A minibinder against a MaoC-like protein

The starting design is a 90-residue minibinder that lays three strands against the target's strands, with its second helix reaching a neighbouring loop. The target is a MaoC-like domain-containing protein from Myxococcota, possibly just one domain of it. Every structure and binding outcome here comes from computation, not from experiment.

Target sequence: MPIPDDFEQESLYAPSQWYVHDVLEIDRDGDRVVALIDTNRIGELVEAQRPWPGHEPHLPGAVAIQVTGTLGNLHALYVLGLKASEGWVGYGTHVRDARFRKMGRIGPPIHATLTATRKRQMQGVWFVNYRFVFEQDGEPVYESEQTAAWRRHPGAAS

Starting design: MSEELEEVYKEILEALLELIEEAKKSDEKAALFEYVVDAEGLDITGNDLLDVLEDVAEEVGLDADEQIIHAYGLEPGGKIRLLAYIDFER

Here is the predicted structure of the unmutated complex.
Amino acid sequence: MPIPDDFEQESLYAPSQWYVHDVLEIDRDGDRVVALIDTNRIGELVEAQRPWPGHEPHLPGAVAIQVTGTLGNLHALYVLGLKASEGWVGYGTHVRDARFRKMGRIGPPIHATLTATRKRQMQGVWFVNYRFVFEQDGEPVYESEQTAAWRRHPGAAS
Amino acid sequence: MSEELEEVYKEILEALLELIEEAKKSDEKAALFEYVVDAEGLDITGNDLLDVLEDVAEEVGLDADEQIIHAYGLEPGGKIRLLAYIDFER
Repeated sequence: MPIPDDFEQESLYAPSQWYVHDVLEIDRDGDRVVALIDTNRIGELVEAQRPWPGHEPHLPGAVAIQVTGTLGNLHALYVLGLKASEGWVGYGTHVRDARFRKMGRIGPPIHATLTATRKRQMQGVWFVNYRFVFEQDGEPVYESEQTAAWRRHPGAAS
Repeated sequence: MSEELEEVYKEILEALLELIEEAKKSDEKAALFEYVVDAEGLDITGNDLLDVLEDVAEEVGLDADEQIIHAYGLEPGGKIRLLAYIDFER
């Protein structure tokens, strides 16, 4: 399915920085989001890769990290109901056990999965632990665990 | 640990002990912990605050991995805000 229309209105980054091109699943009960990275649409960070021997076109590590942010934003909006227009913004902090299992190749799509492994709310702050697994052709290319806190700032909602 | 981080440790420890005491009096099972440091000109990072809270939590008998979800934010003026959800039940 295409990315929902209101995500552009509510996302923390403009579409050019999502690096997610389709949303395949939003599972509210399972706290899971699956999205698609079309590796042919990453843009400048792939186009700028110089063709030295052994330096084949690949998924940039910076794009993988940015996609974890996009997935967190999708989960915050569509699972937790946290709208930037209502003042919700996220503090992203620890990236733990980040591993690039295999080189992500350009051509085949990547399926990027977020699972929220813990979530708690207290006094207008949501705390979430995430697990990320990115797969290409059924094989893992990136994994990490991360934590975020989402806080409502009434002044920012205006 | 630097002298600045030792002072942060003491402040977080005092704040956490106070939070635990208040939770006992109110029979609360969880609480929001918040700590702000002015880090302008100091060698203190947000990761330092996360690490200090984990160490302080272990000192007071909390299991940081099981009972704490914590994060930080960078704010204007060189301030760092530490936020944590603390579950007092195991």

The binder's L32, I69, L83 and Y85 gather around the target's F127, while A71 rests on the target's A149. Binder residues E34 and E54 form salt bridges with the target's R151 and R96. Throughout, residues numbered above 90 belong to the target and the rest to the binder. Each round edits the working design, the best so far, and is compared with it.

What impact does Y72I/Y85F have on predicted binding strength? It decreases. Y72, on the second strand, only grazes the target's Y91 and T93, while Y85, on the third, lies against R120, M122 and F127. The variant cannot be placed on the target with confidence. One edit trades a ring for a branched chain and the other removes a hydroxyl, but their effects cannot be separated.

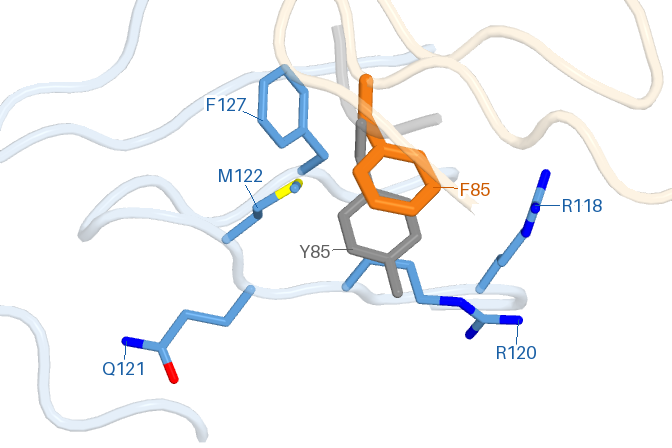
Y85F near the target's R120, M122 and F127, with the old side chain in gray, the new one in orange and target residues in blue. Here and below, any dashes link polar atoms that lie close in one sampled model; the text counts only contacts that most of the models share.

If Y85Q were the only change, would predicted binding remain the same? No, it would decrease. Tyrosine offers a broad face to the target's M122, F127 and the long side chain of R120. Glutamine is narrower, more flexible and polar, so it probably covers this patch less well. No reliable binding arrangement emerges.

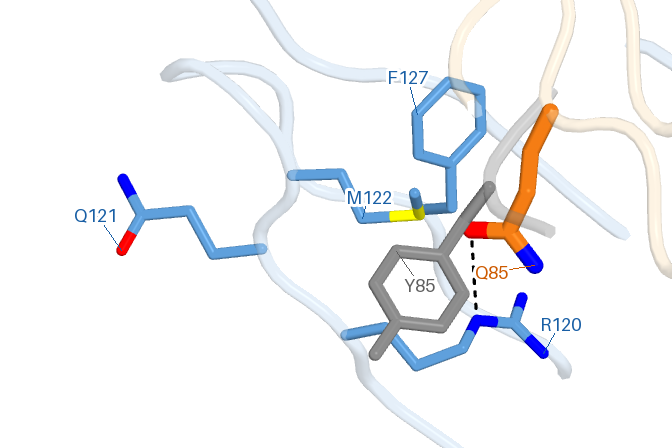
Y85Q beside the target's R120, M122 and F127.

Is the Y72L variant a predicted upgrade or downgrade for binding? A downgrade. Leucine keeps the position bulky but swaps a flat ring for a forked side chain, and the modelled complex becomes uncertain. The tyrosine's faint contact with the target's Y91 and T93 does little to explain the loss.

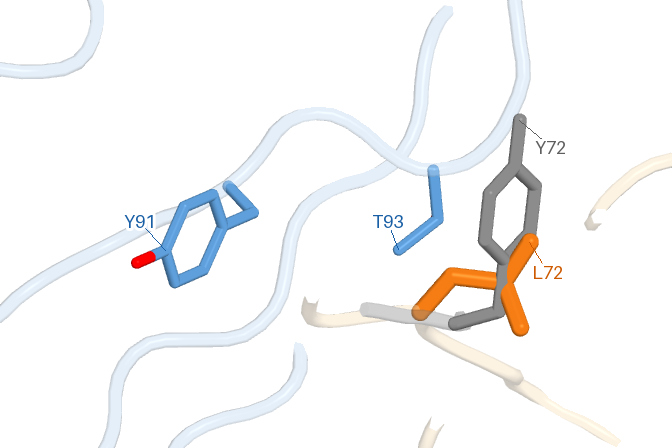
Y72L next to the target's Y91 and T93.

Is the modelled interaction likely to be reinforced by L50H/Y85L? No, it is likely undermined. L50, on the second helix, leans on the target's H94, and histidine makes that position more polar. Leucine at 85 stays hydrophobic but takes the ring away from R120, M122 and F127. The variant finds no dependable fit, and either edit could be responsible.

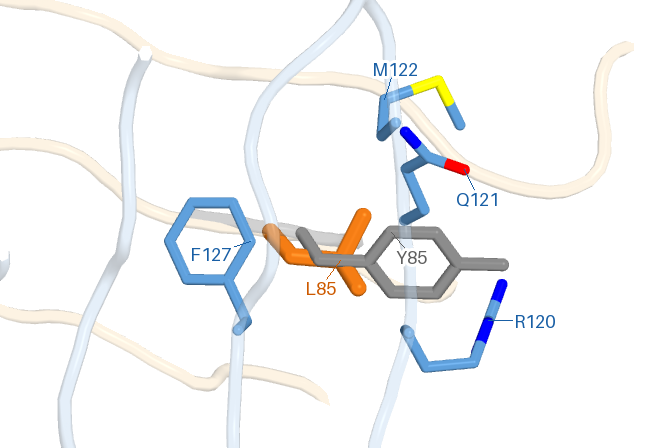
Y85L with the target's R120, M122 and F127.

Does the A71M variant lose predicted affinity? Yes, affinity is lost. A71 sits on the second strand with its methyl group against the target's A149. Contact between two alanines suggests closely spaced backbones, with little room for methionine's long side chain. That may be why the variant's placement is in doubt.

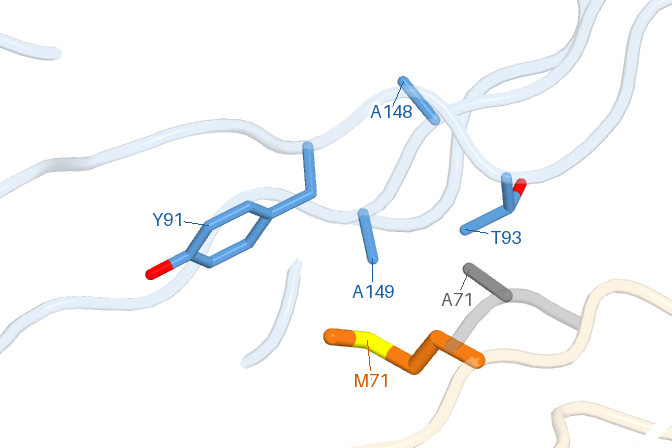
A71M among the target's Y91, T93, A148 and A149.

How does L32P affect predicted binding strength? It falls sharply. L32, on the first strand, nestles against the target's M122, Q123, V125 and F127. Proline has less reach into this mostly hydrophobic patch, and it lacks the backbone NH that strands use to pair. Lost packing and a distorted strand could both account for the absence of a credible complex.

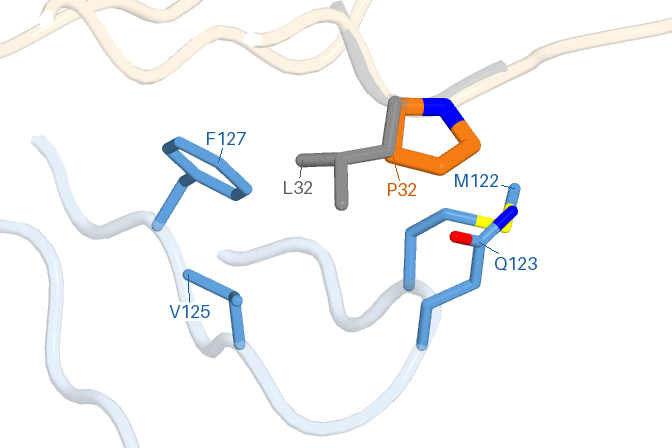
L32P, laid onto the earlier design's pose, by the target's M122, Q123, V125 and F127.

With E34V as the only difference, would predicted binding hold steady? No, it would drop a long way. E34 extends from the first strand to form a salt bridge with the target's R151. Valine suits a strand but has no charge to offer, and the binder is no longer positioned reliably. The likely lesson is that this arginine needs an acidic partner, especially with the binder's own R81 nearby.

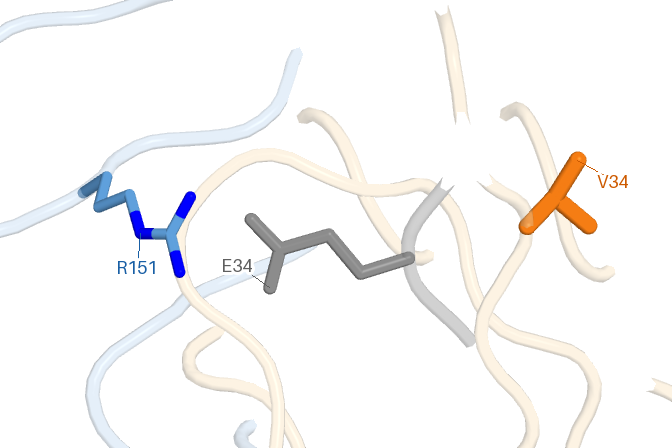
E34V, laid onto the earlier design's pose, opposite the target's R151.

For predicted binding, is A84F a step up or a step down? A large step down. A84, on the third strand, makes only glancing contact with the target's F127. Side chains alternate sides along a strand, and since L83 and Y85 face the target, position 84 probably points into the binder. A phenylalanine there may disrupt the fold, which would explain why no trustworthy complex appears.

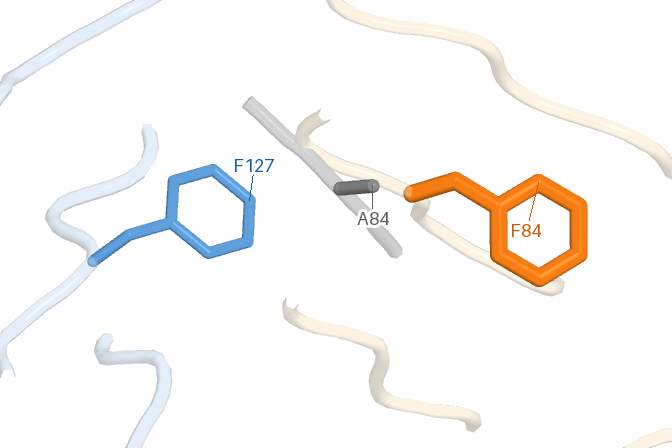
A84F near the target's F127.

Is Y72A likely to strengthen the modelled interaction? Yes, it is likely strengthened. Where tyrosine brushes the target's Y91 and T93, alanine brushes Y91 and G92, and the binder's R81 now rests against Y91 as well. Removing bulk may let the second strand settle closer to the target, a benefit that the larger leucine would not offer. Y72A joins the working design.

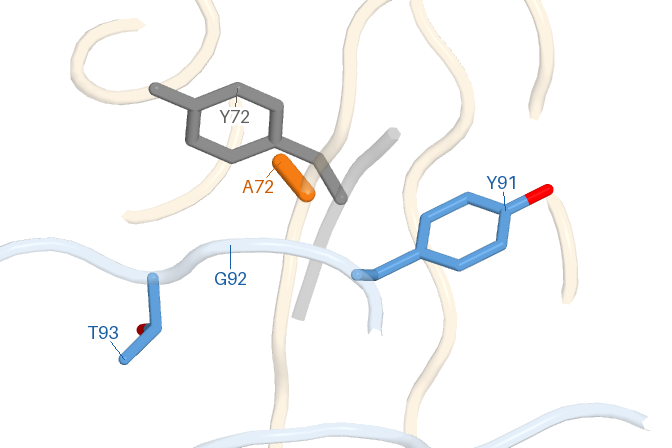
Y72A alongside the target's Y91, G92 and T93.

Does I69D cost the binder predicted affinity? Yes, a great deal. I69, on the second strand, lies against the target's R118, R120 and F127. Two arginines might seem to invite an aspartate, but the isoleucine presumably uses their hydrocarbon stems, together with the phenylalanine ring, as a nonpolar surface. A short, charged side chain would suit that surface poorly, and the variant has no convincing placement.

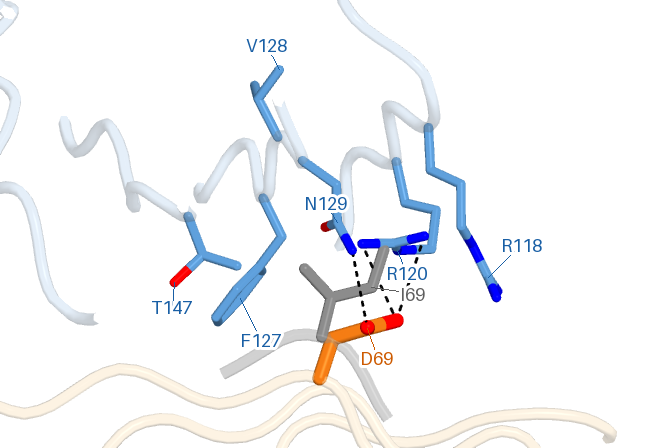
I69D facing the target's R118, R120 and F127.

What does I69M do to predicted binding strength? It increases greatly. Methionine keeps the contacts with the target's R118, R120 and F127 and extends to V128. The neighbouring binder residue H70 gains a hydrogen bond to the target's T93, while D65 loses one to R118, both involving backbone atoms. A longer, flexible, nonpolar side chain seems to fill this site more fully. I69M is carried forward.

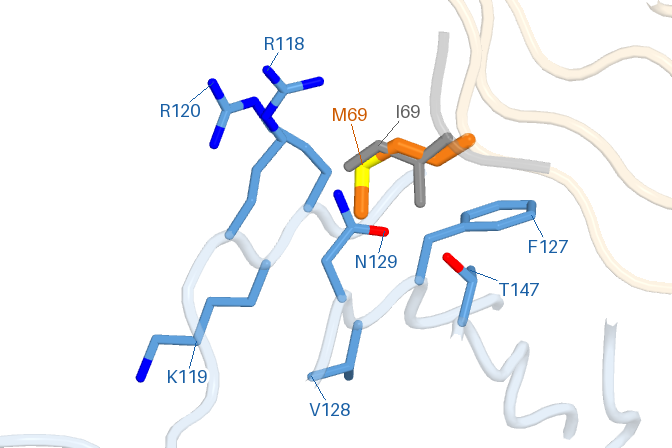
I69M among the target's R118, R120, F127 and V128.

If L32E/E66D were the only difference, would predicted binding stay the same? No, it would decrease steeply. Glutamate at 32 brings a charge to the patch formed by the target's M122, Q123, V125 and F127. E66, in a loop, has a backbone hydrogen bond with R118, and aspartate shortens its side chain while keeping the charge. How the variant would sit is unclear. Burying a charge at 32 is the more obvious suspect, but neither edit is tested alone.

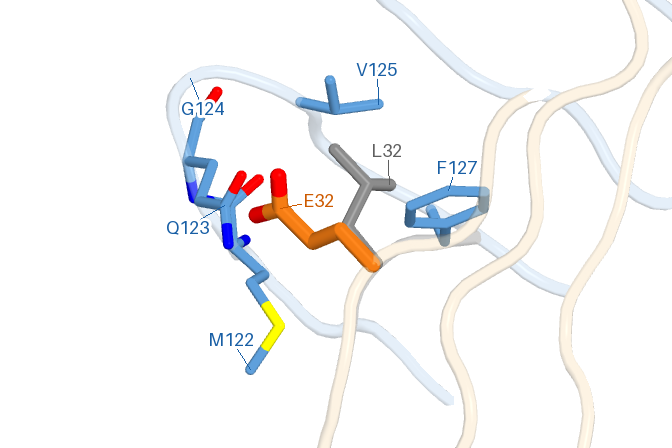
L32E, laid onto the earlier design's pose, by the target's M122, Q123, V125 and F127.

Does L32H/E75H count as a predicted upgrade or downgrade? A severe downgrade. Histidine at 32 sets a polar ring against the largely nonpolar patch around the target's V125. E75, on the second strand, both touches and hydrogen-bonds to the target's Y91, and histidine changes its shape and removes its negative charge. No well-defined complex results, and the loss could come from either site or both.

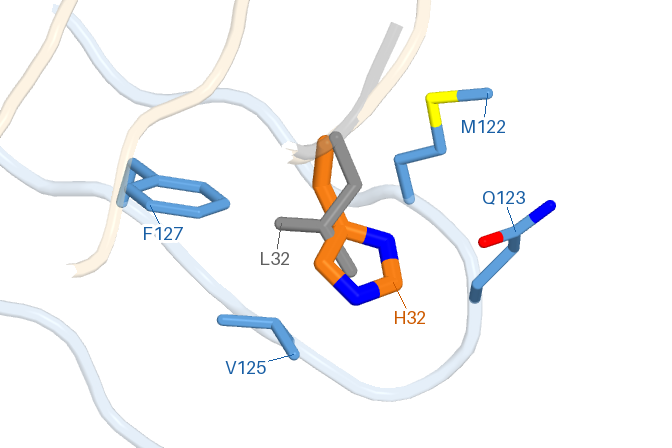
L32H against the target's M122, Q123, V125 and F127.

Is L32M/R81I expected to reinforce the interaction? Yes, it is likely reinforced. Methionine keeps leucine's contacts with the target's M122, Q123, V125 and F127. On the third strand, isoleucine keeps R81's contact with Y91 while removing a positive charge close to the target's R151. The binder's N47 and E54 also gain hydrogen bonds to H94. Relief of charge repulsion is a plausible reason for the gain, though the credit belongs to the pair. Both edits enter the working design.

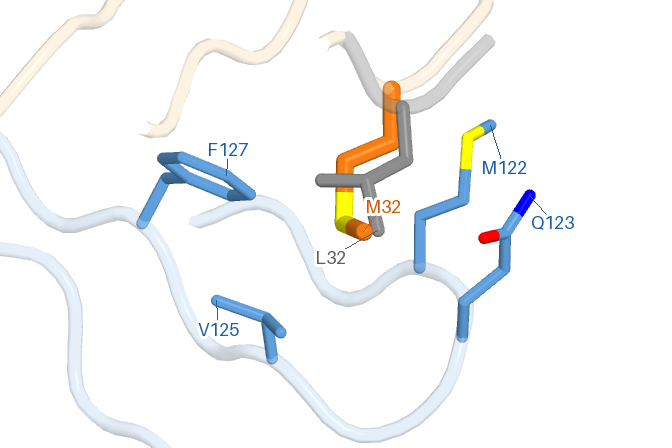
L32M beside the target's M122, Q123, V125 and F127.

Does the I81V variant lose predicted affinity? No, affinity is about the same. Valine is one carbon smaller but still rests on the target's Y91, and the binder's E75 gains a salt bridge with R151 without clear overall benefit. Either branched, uncharged side chain seems adequate here. The working design keeps I81.

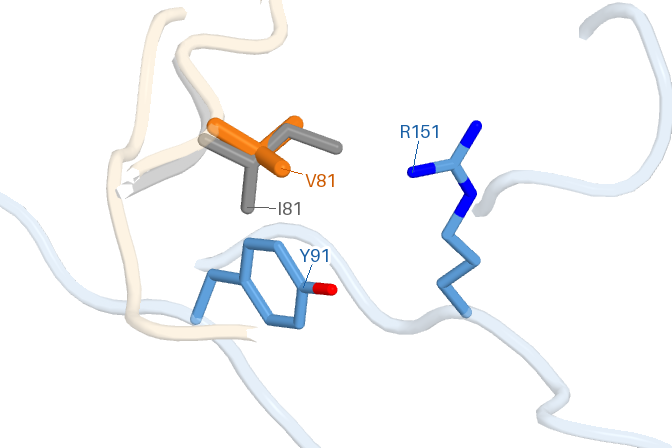
I81V near the target's Y91 and R151.

The best design overall carries L32M/I69M/Y72A/R81I. It is predicted to bind far better than the start, and its interface is modelled with confidence.

Final design: MSEELEEVYKEILEALLELIEEAKKSDEKAAMFEYVVDAEGLDITGNDLLDVLEDVAEEVGLDADEQIMHAAGLEPGGKIILLAYIDFER

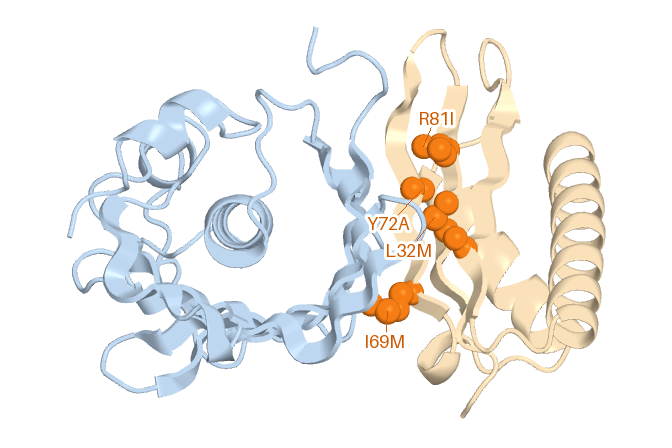
The whole final complex, with the target in pale blue, the binder in pale orange and the side chains that differ from the start as orange spheres.

In this model, the binder's A72 forms a backbone-to-backbone hydrogen bond with the target's G92, as paired strands do. The binder's N47, D51 and E54 hydrogen-bond to H94, while D65 and D87 form salt bridges with R96 and R118.

For this target, the predictions favor a nonpolar cluster around its F127: methionine at binder position 69, leucine or methionine at 32, and tyrosine at 85, with the untested L83 alongside. They favor alanines at 71 and 72, where the strands meet, and at 84. Near the target's R151 they favor glutamate at 34, and either isoleucine or valine at 81, resting on Y91. They argue against extra bulk at 71 or 84, leucine at 72, glutamine at 85, proline at 32, aspartate at 69 and loss of the acid at 34. Polar replacements at 32 also look risky, though that evidence comes only from paired edits.